# Side-chain swaps in a nanobody against a barstar domain

The target was a barstar (barnase inhibitor) domain-containing protein from Sphingomonadales.

Target sequence: MHTLKLDGSCWSSKEDFYDALAATLGSFSGHGRNADAFLETMVYYLHLNTIQPPYVVVVEDAPKALLPFLHDFASWVAEARQDRIDDPDWGEDIEVAVRVE

Starting nanobody, numbered sequentially along its chain: EVQLVESGGGLVQAGGSLRLFCAASGFTVSDYTVSWLRQAPGKRREWVALILPLGETLYADSVKDRFTISRDNAKNTVSLQMNSLKPEDTAIYFCARNNEDNFAFFDSAYDYWGQGTQVTVSS

Here is the predicted structure of the unmutated complex.
Amino acid sequence: MHTLKLDGSCWSSKEDFYDALAATLGSFSGHGRNADAFLETMVYYLHLNTIQPPYVVVVEDAPKALLPFLHDFASWVAEARQDRIDDPDWGEDIEVAVRVE
Amino acid sequence: EVQLVESGGGLVQAGGSLRLFCAASGFTVSDYTVSWLRQAPGKRREWVALILPLGETLYADSVKDRFTISRDNAKNTVSLQMNSLKPEDTAIYFCARNNEDNFAFFDSAYDYWGQGTQVTVSS
């Protein structure tokens, strides 16, 4: 289990979070800066990131304005993980999570 | 008007090869990410391969080392060479242009689609 810490103290937008996430996961340079893209590469197309499960991304010190989105994103990762478990074509649990501190 | 038209589908025996073509009009194929997707009976549509404007290619794990995406800028086409075909490759294959602002891999990531071409791999 790898813990990947992101320092959110200087972020001003969702784009800053996505840039930090892409850097820590080692995502390919053309990776989309949106939730769908990350949910798909974190849970399904794992080989498009350098860092492989199991891991947890821990977001520290994010601005209050971003907290609702960050909590939503964390829940979307958990939902995508469950959706993969329930999918007859994939069916395997991929241990990835996002935690907001 | 943006259009994508797939061709080259057909019936092939397992272990065989097939080449698909995607003719694009209304945009220049080297200005956009262009993807191949496929939909097998009873399954959701899945991403197969893509080529980025600068020429980098990415593949789904299931087709890596068997499929090759390429682009012909003079003919404004993208093609998919499929080797070592397996029955599980049986699907309708779609060419699609990736959305510039919402680049991802599932269906919502594409702003234009072809109508698809059937590939059937017999065992």

All structures and effects on binding described here were computed predictions, plausible but unmeasured.

## Step 1. A104S and A109G

Both swaps fell in the binder's CDR3 loop, where A104 rested against target D36 and A37, and A109 made no lasting contact. With both in place, the binder was predicted to bind far better and became the parent sequence.

S104 formed a hydrogen bond to target E40, while G109 stayed uninvolved. Binder F103 lost contact with target F28, and binder F106 lost its backbone hydrogen bond to E40. Offering the carboxylate a hydroxyl probably helped, although the glycine may also have contributed.

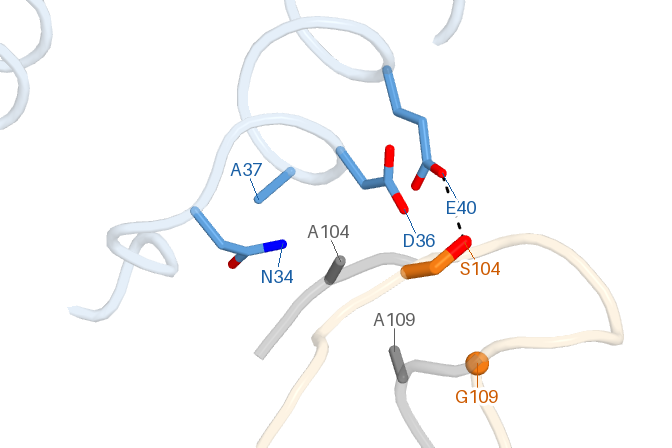
A104S and A109G, with old side chains gray, new ones orange, and target N34, D36, A37 and E40 blue. These views use one predicted model apiece and draw its polar contacts as dashes; the text follows the consensus of the predictions, so the two can differ.

## Step 2. Y59N and S104H

Y59, in the binder's CDR2, made a backbone hydrogen bond to target H47, while S104 bonded to target E40. The computed verdict was beneficial, and this variant became the parent sequence.

N59 preserved the backbone bond. H104 bonded to E40 and also lay against target D36, A37 and E40, suggesting that its ring supplied both a polar partner and a broader surface. Binder K43 reached target D89, and binder F103 gained target F28 and G30, while binder E56 lost a hydrogen bond to target S29. Neither swap was tested alone.

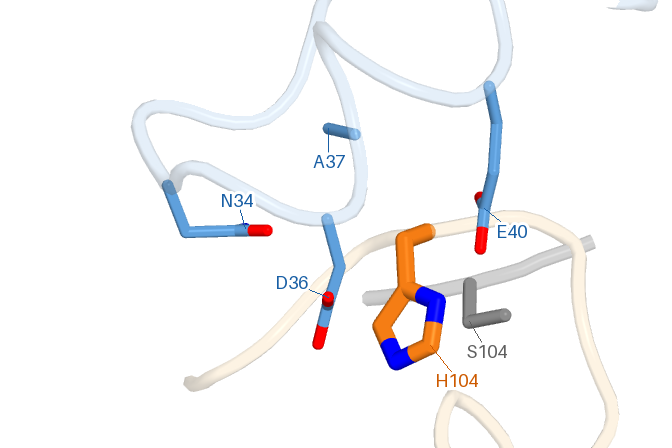
S104H beside target N34, D36, A37 and E40.

## Step 3. N102W and H104A

In CDR3, N102 hydrogen-bonded to target N34, and H104 covered target D36, A37 and E40. Introducing these swaps brought a large predicted decline in binding, so the parent sequence stayed.

The variant could not be placed reliably on the target. Tryptophan may have crowded N34, and alanine lacked a hydrogen-bonding side chain.

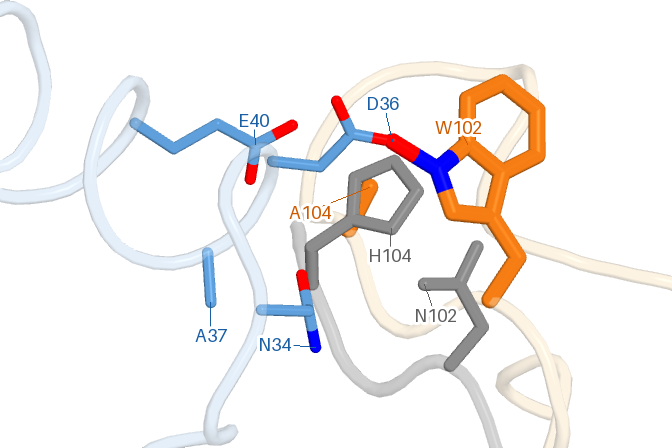
N102W and H104A with target N34, D36, A37 and E40.

## Step 4. F103W and H104S

Binder F103 lay against target F28, G30 and G32, with a backbone bond to N34, while binder H104 engaged the helix carrying E40. For target binding, the pair was modelled as unfavorable and was dropped.

W103 kept those contacts except G30, and S104 kept only the E40 hydrogen bond. Binder K43 lost target D89, and binder F106 lost target Y45 and its backbone bond to E40. Looser packing was a plausible cause.

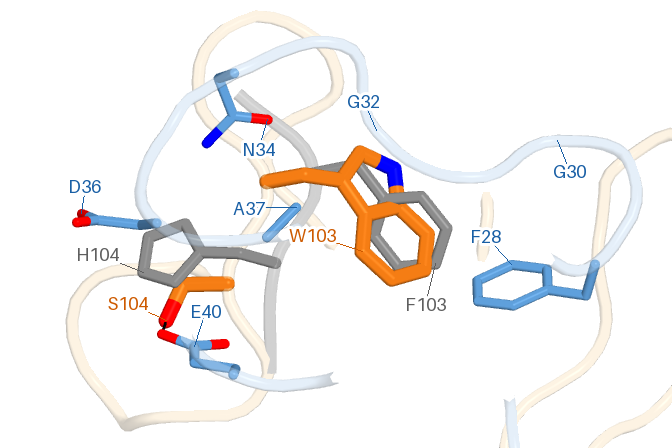
F103W and H104S with target F28, G30, G32, N34 and E40.

## Step 5. F103Y and F106Y

Binder F103 covered the target's F28–G32 loop. Binder F106 touched target E40, Y44 and Y45, with a backbone bond to E40. So edited, the binder was expected to bind far less strongly, and neither swap was kept.

No dependable arrangement emerged. Each swap added only a hydroxyl, suggesting that at least one site had little tolerance for extra length or polarity.

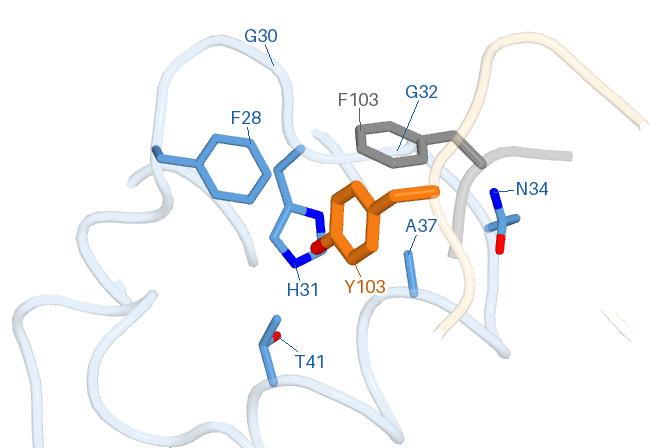
F103Y among target F28, G30, H31, G32 and N34.

## Step 6. L58T and F106L

L58, in CDR2, contacted target F28 and L48, while F106 met target E40, Y44 and Y45. With these swaps in place, predicted binding was far worse, and the parent sequence remained.

T58 retained only L48, and L106 only E40. Binder F103 and F105 lost target G30 and T41, respectively, although binder L52 reached G30 and binder E56 bonded to target S29. The smaller side chains probably left the target's aromatic residues poorly covered.

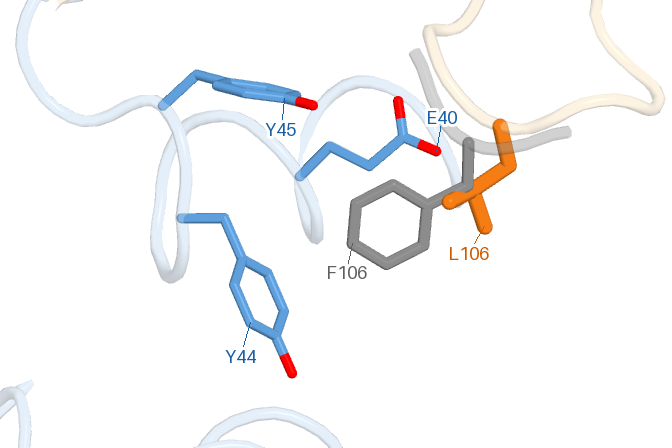
F106L beside target E40, Y44 and Y45.

## Step 7. H104S and F105L

Binder H104 bonded to target E40. Its neighbor F105 nestled among target F28, E40, T41, Y45 and L48, with a backbone bond to E40. The variant was predicted to be strongly detrimental to binding and was set aside.

Its position on the target was uncertain. Leucine may have underfilled this largely hydrophobic site, though the histidine was lost too.

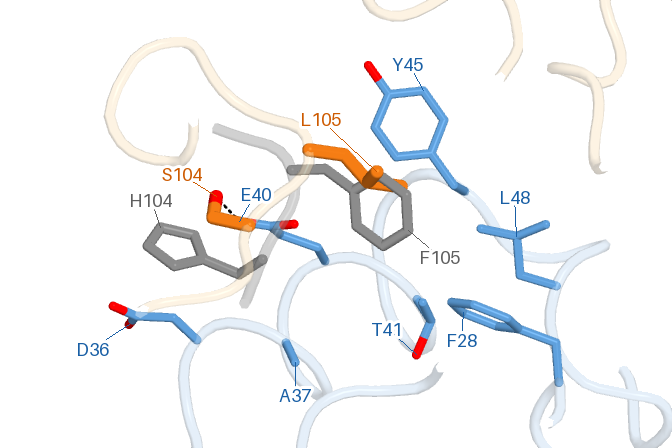
H104S and F105L with target F28, E40, T41, Y45 and L48.

## Step 8. E56N and F103N

E56, in CDR2, only grazed target S29, whereas F103 rested on target F28, G30 and G32. These swaps produced a steep fall in predicted binding and were discarded.

New contacts could not be assigned with confidence. A small polar amide was presumably a poor substitute for a flat ring lying over glycines.

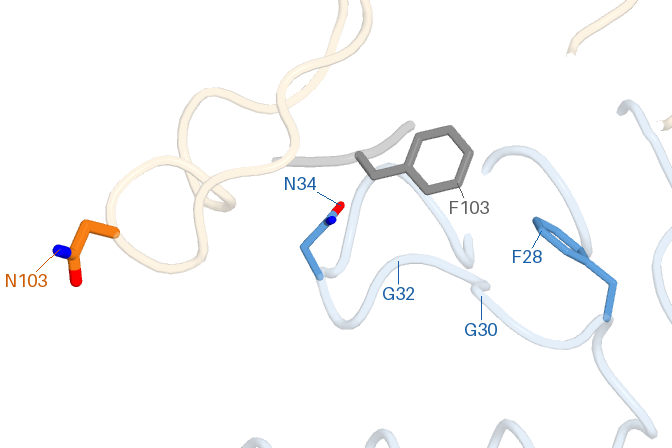
F103N, laid onto the parent sequence's pose, with target F28, G30, G32 and N34.

## Step 9. N102L and F106K

Binder N102 bonded to target N34, and binder F106 leaned on target E40, Y44 and Y45. The computed effect on binding was highly unfavorable, leaving the parent sequence unchanged.

No trustworthy complex resulted. Leucine could not reproduce the amide's hydrogen bonding, and any attraction between lysine and E40 apparently failed to offset the losses.

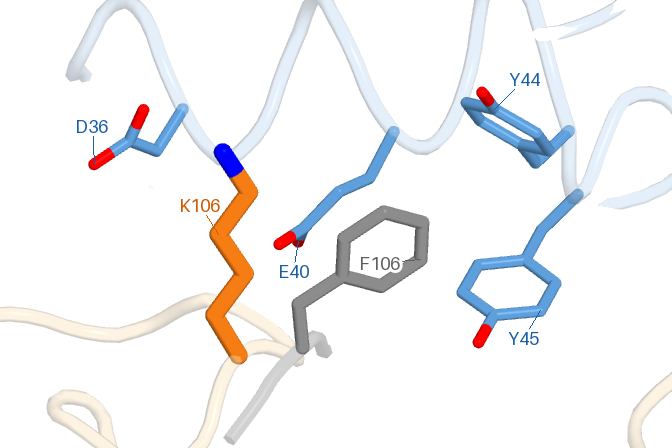
F106K near target D36, E40, Y44 and Y45.

## Step 10. L58Q and F106Y

Binder L58 bridged target F28 and L48, while binder F106 adjoined target E40, Y44 and Y45. Edited this way, the binder was expected to hold far less strongly and was not carried forward.

Q58 kept both partners, but Y106 kept only E40. Binder K43, R44 and N102 lost their links to target D89, D87 and N34, respectively, while binder L50, L52 and E56 gained contacts along target F28–G30. This redistribution suggested that the binder had shifted.

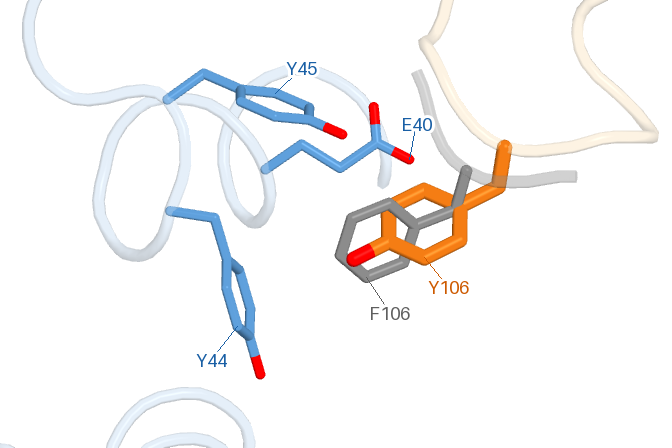
F106Y with target E40, Y44 and Y45.

## Step 11. F103L and F106R

Binder F103 faced the target's F28–G32 loop, and binder F106 faced target E40, Y44 and Y45. With both replaced, the binder was predicted to bind much worse, so the parent sequence stood.

The binding geometry remained unresolved. Removing two rings probably cost packing at both sites.

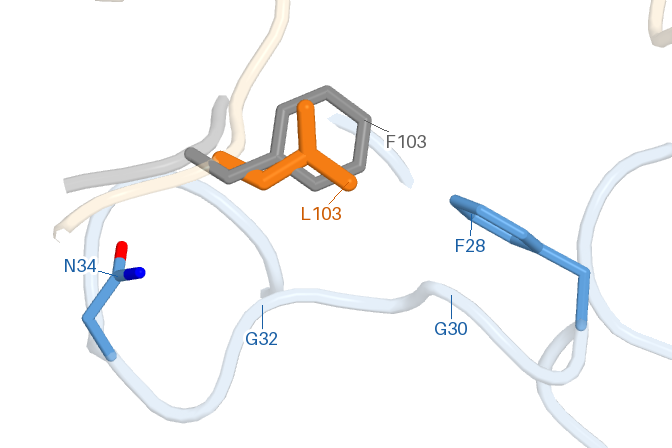
F103L against target F28, G30, G32 and N34.

## Step 12. N102Y and H104Y

Binder N102 and H104 hydrogen-bonded to target N34 and E40, respectively. The modelled verdict on the double tyrosine variant was severely detrimental, and it was dropped.

No convincing placement was found. Two long aromatic side chains may have been too bulky for this polar patch.

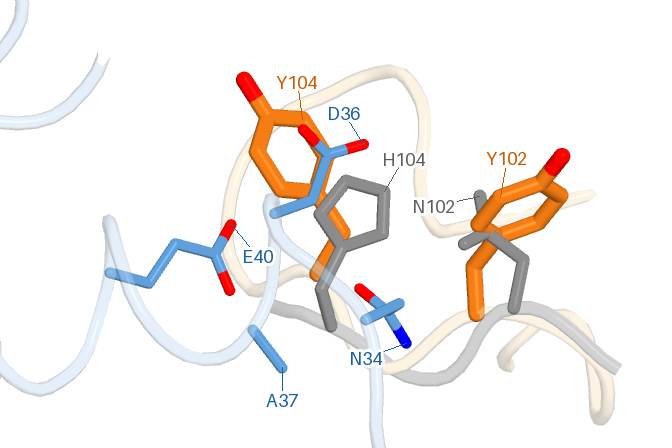
N102Y and H104Y near target N34, D36, A37 and E40.

## Step 13. H104R and F106R

Binder H104 and F106 both touched target E40, with F106 also reaching target Y44 and Y45. Introducing the arginines gave a large decline in predicted binding, and neither was retained.

The complex was too uncertain to interpret. Positive charge might seem suited to target D36 and E40, but it apparently could not replace the fit of the rings.

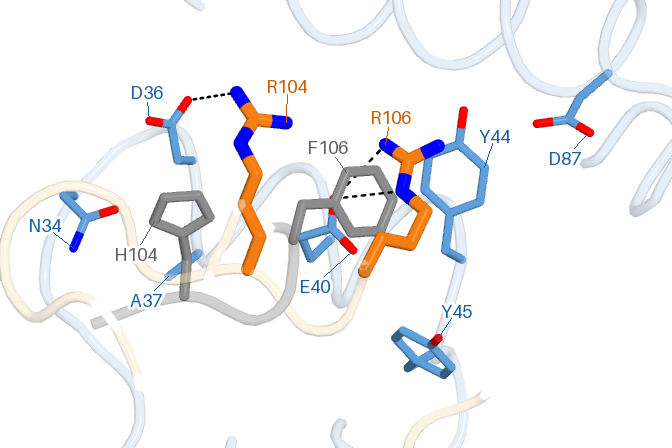
H104R and F106R with target D36, E40, Y44, Y45 and D87.

## Step 14. L58I and F103T

Binder L58 touched target F28 and L48, and binder F103 shared F28 while covering target G30 and G32. The predicted effect was very unfavorable, and the parent sequence was kept.

The variant had no well-defined docking position. Short, branched threonine probably could not span the loop, though isoleucine may also have interfered.

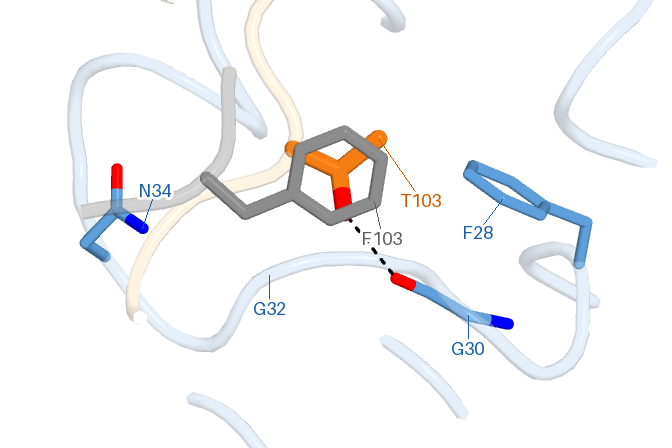
F103T beside target F28, G30, G32 and N34.

## Step 15. L52N and N102H

L52, in CDR2, had no persistent target partner, while binder N102 bonded to target N34. After these swaps, the binder was expected to bind much less strongly and was set aside.

Neither new residue held a steady contact. Binder F103 lost target G30, although framework W47 gained a backbone bond to target Y45. Losing the N34 bond was a plausible cause, but an indirect effect of N52 remained possible.

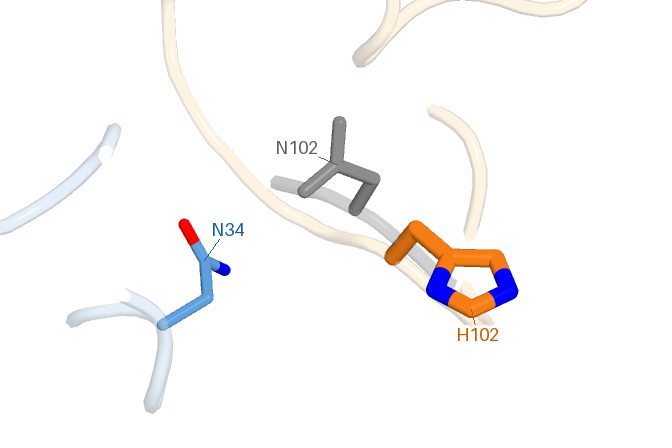
N102H near target N34.

## Step 16. N102Y and H104S

Binder N102 met target N34, and binder H104 lay across target D36, A37 and E40. With tyrosine and serine in place, modelled binding was far worse, so the parent sequence stayed.

Y102 touched and hydrogen-bonded to D36 instead of N34, and S104 kept only the E40 bond. Binder F103 gained A37 but lost target G30, binder F105 lost target T41, and binder F106 lost its backbone bond to E40. The new contacts seemingly came at the expense of CDR3's overall fit.

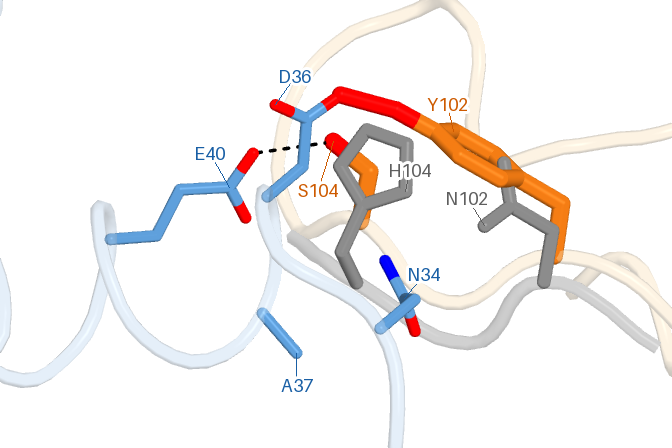
N102Y and H104S with target N34, D36, A37 and E40.

## Step 17. F103L and H104S

Binder F103 covered target F28, G30 and G32, while binder H104 covered target D36, A37 and E40. The computed verdict was strongly detrimental, and both swaps were discarded.

No reliable contacts could be read. The same serine had accompanied a milder decline in step 4, suggesting that position 103 tolerated tryptophan better than leucine.

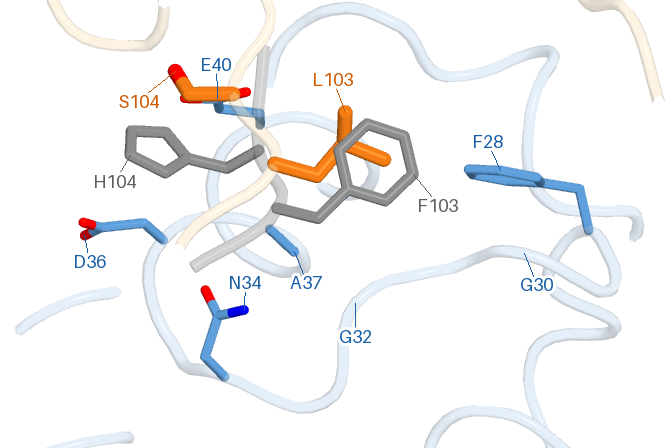
F103L and H104S among target F28, G30, G32, D36 and E40.

## Step 18. F103L and F106L

Binder F103 met the target loop at F28, and binder F106 met target E40, Y44 and Y45. Introducing two leucines caused a sharp drop in predicted binding, and the parent sequence remained.

The binder's orientation was unsettled. Hydrophobicity alone appeared insufficient at one or both sites.

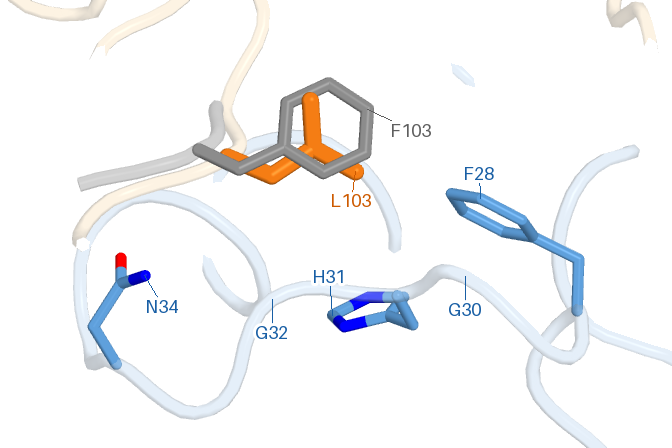
F103L with target F28, G30, H31, G32 and N34.

## Step 19. F103L and H104Y

Binder F103 rested on the target's F28–G32 loop, and binder H104 bonded to target E40. This pair was modelled as highly unfavorable for binding and was not adopted.

No credible bound structure emerged. A larger ring at position 104 apparently could not compensate for the one removed next door.

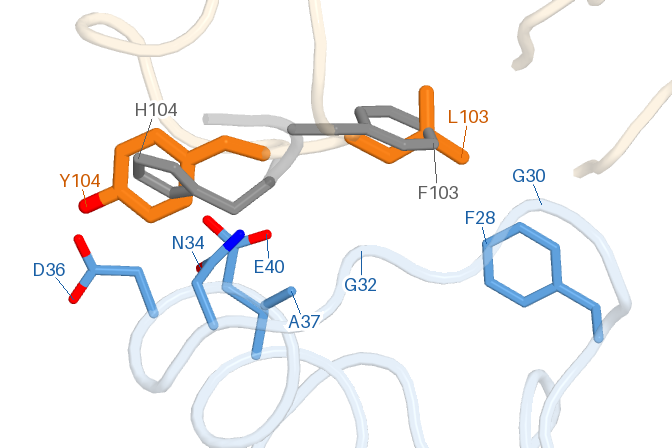
F103L and H104Y beside target F28, G30, G32, D36 and E40.

## The best design and the target's preferences

The step 2 variant ranked highest, carrying Y59N, A104H and A109G relative to the start. It was predicted to bind far better than the starting nanobody, with moderate confidence in its interface.

Final sequence: EVQLVESGGGLVQAGGSLRLFCAASGFTVSDYTVSWLRQAPGKRREWVALILPLGETLNADSVKDRFTISRDNAKNTVSLQMNSLKPEDTAIYFCARNNEDNFHFFDSGYDYWGQGTQVTVSS

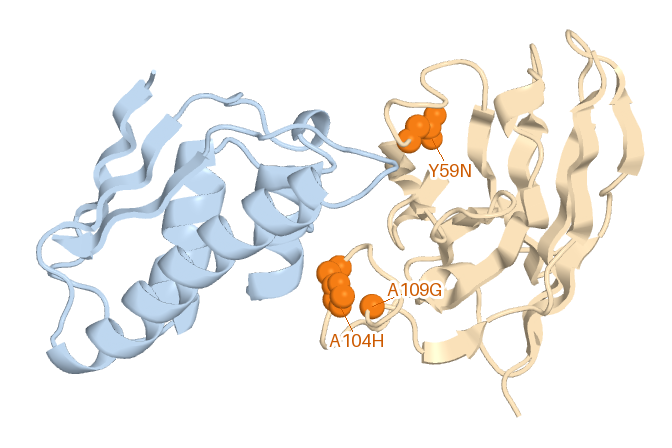
The final complex, with the target pale blue, the binder pale orange and side chains differing from the start as orange spheres.

The predictions favored an interface centered on binder residues 102–106. A compact amide at 102 suited target N34, and histidine at 104 combined packing with a hydrogen bond to target E40. Phenylalanine was preferred at 103 over the target's F28–G32 loop, at 105 among target F28, T41, Y45 and L48, and at 106 against target Y44 and Y45.

Around this core, the binder's hydrophobic W47 and L58 covered target Y45, L48 and F28. Binder N59 and D61 met target H47, binder R44 formed a salt bridge with target D87, and binder K43 touched target D89.

Because swaps came in pairs, these individual preferences remained inferences. On that evidence, the predictions favored avoiding larger or nonpolar residues at 102, tyrosine or arginine at 104, and aliphatic, polar, charged or enlarged replacements for the phenylalanines.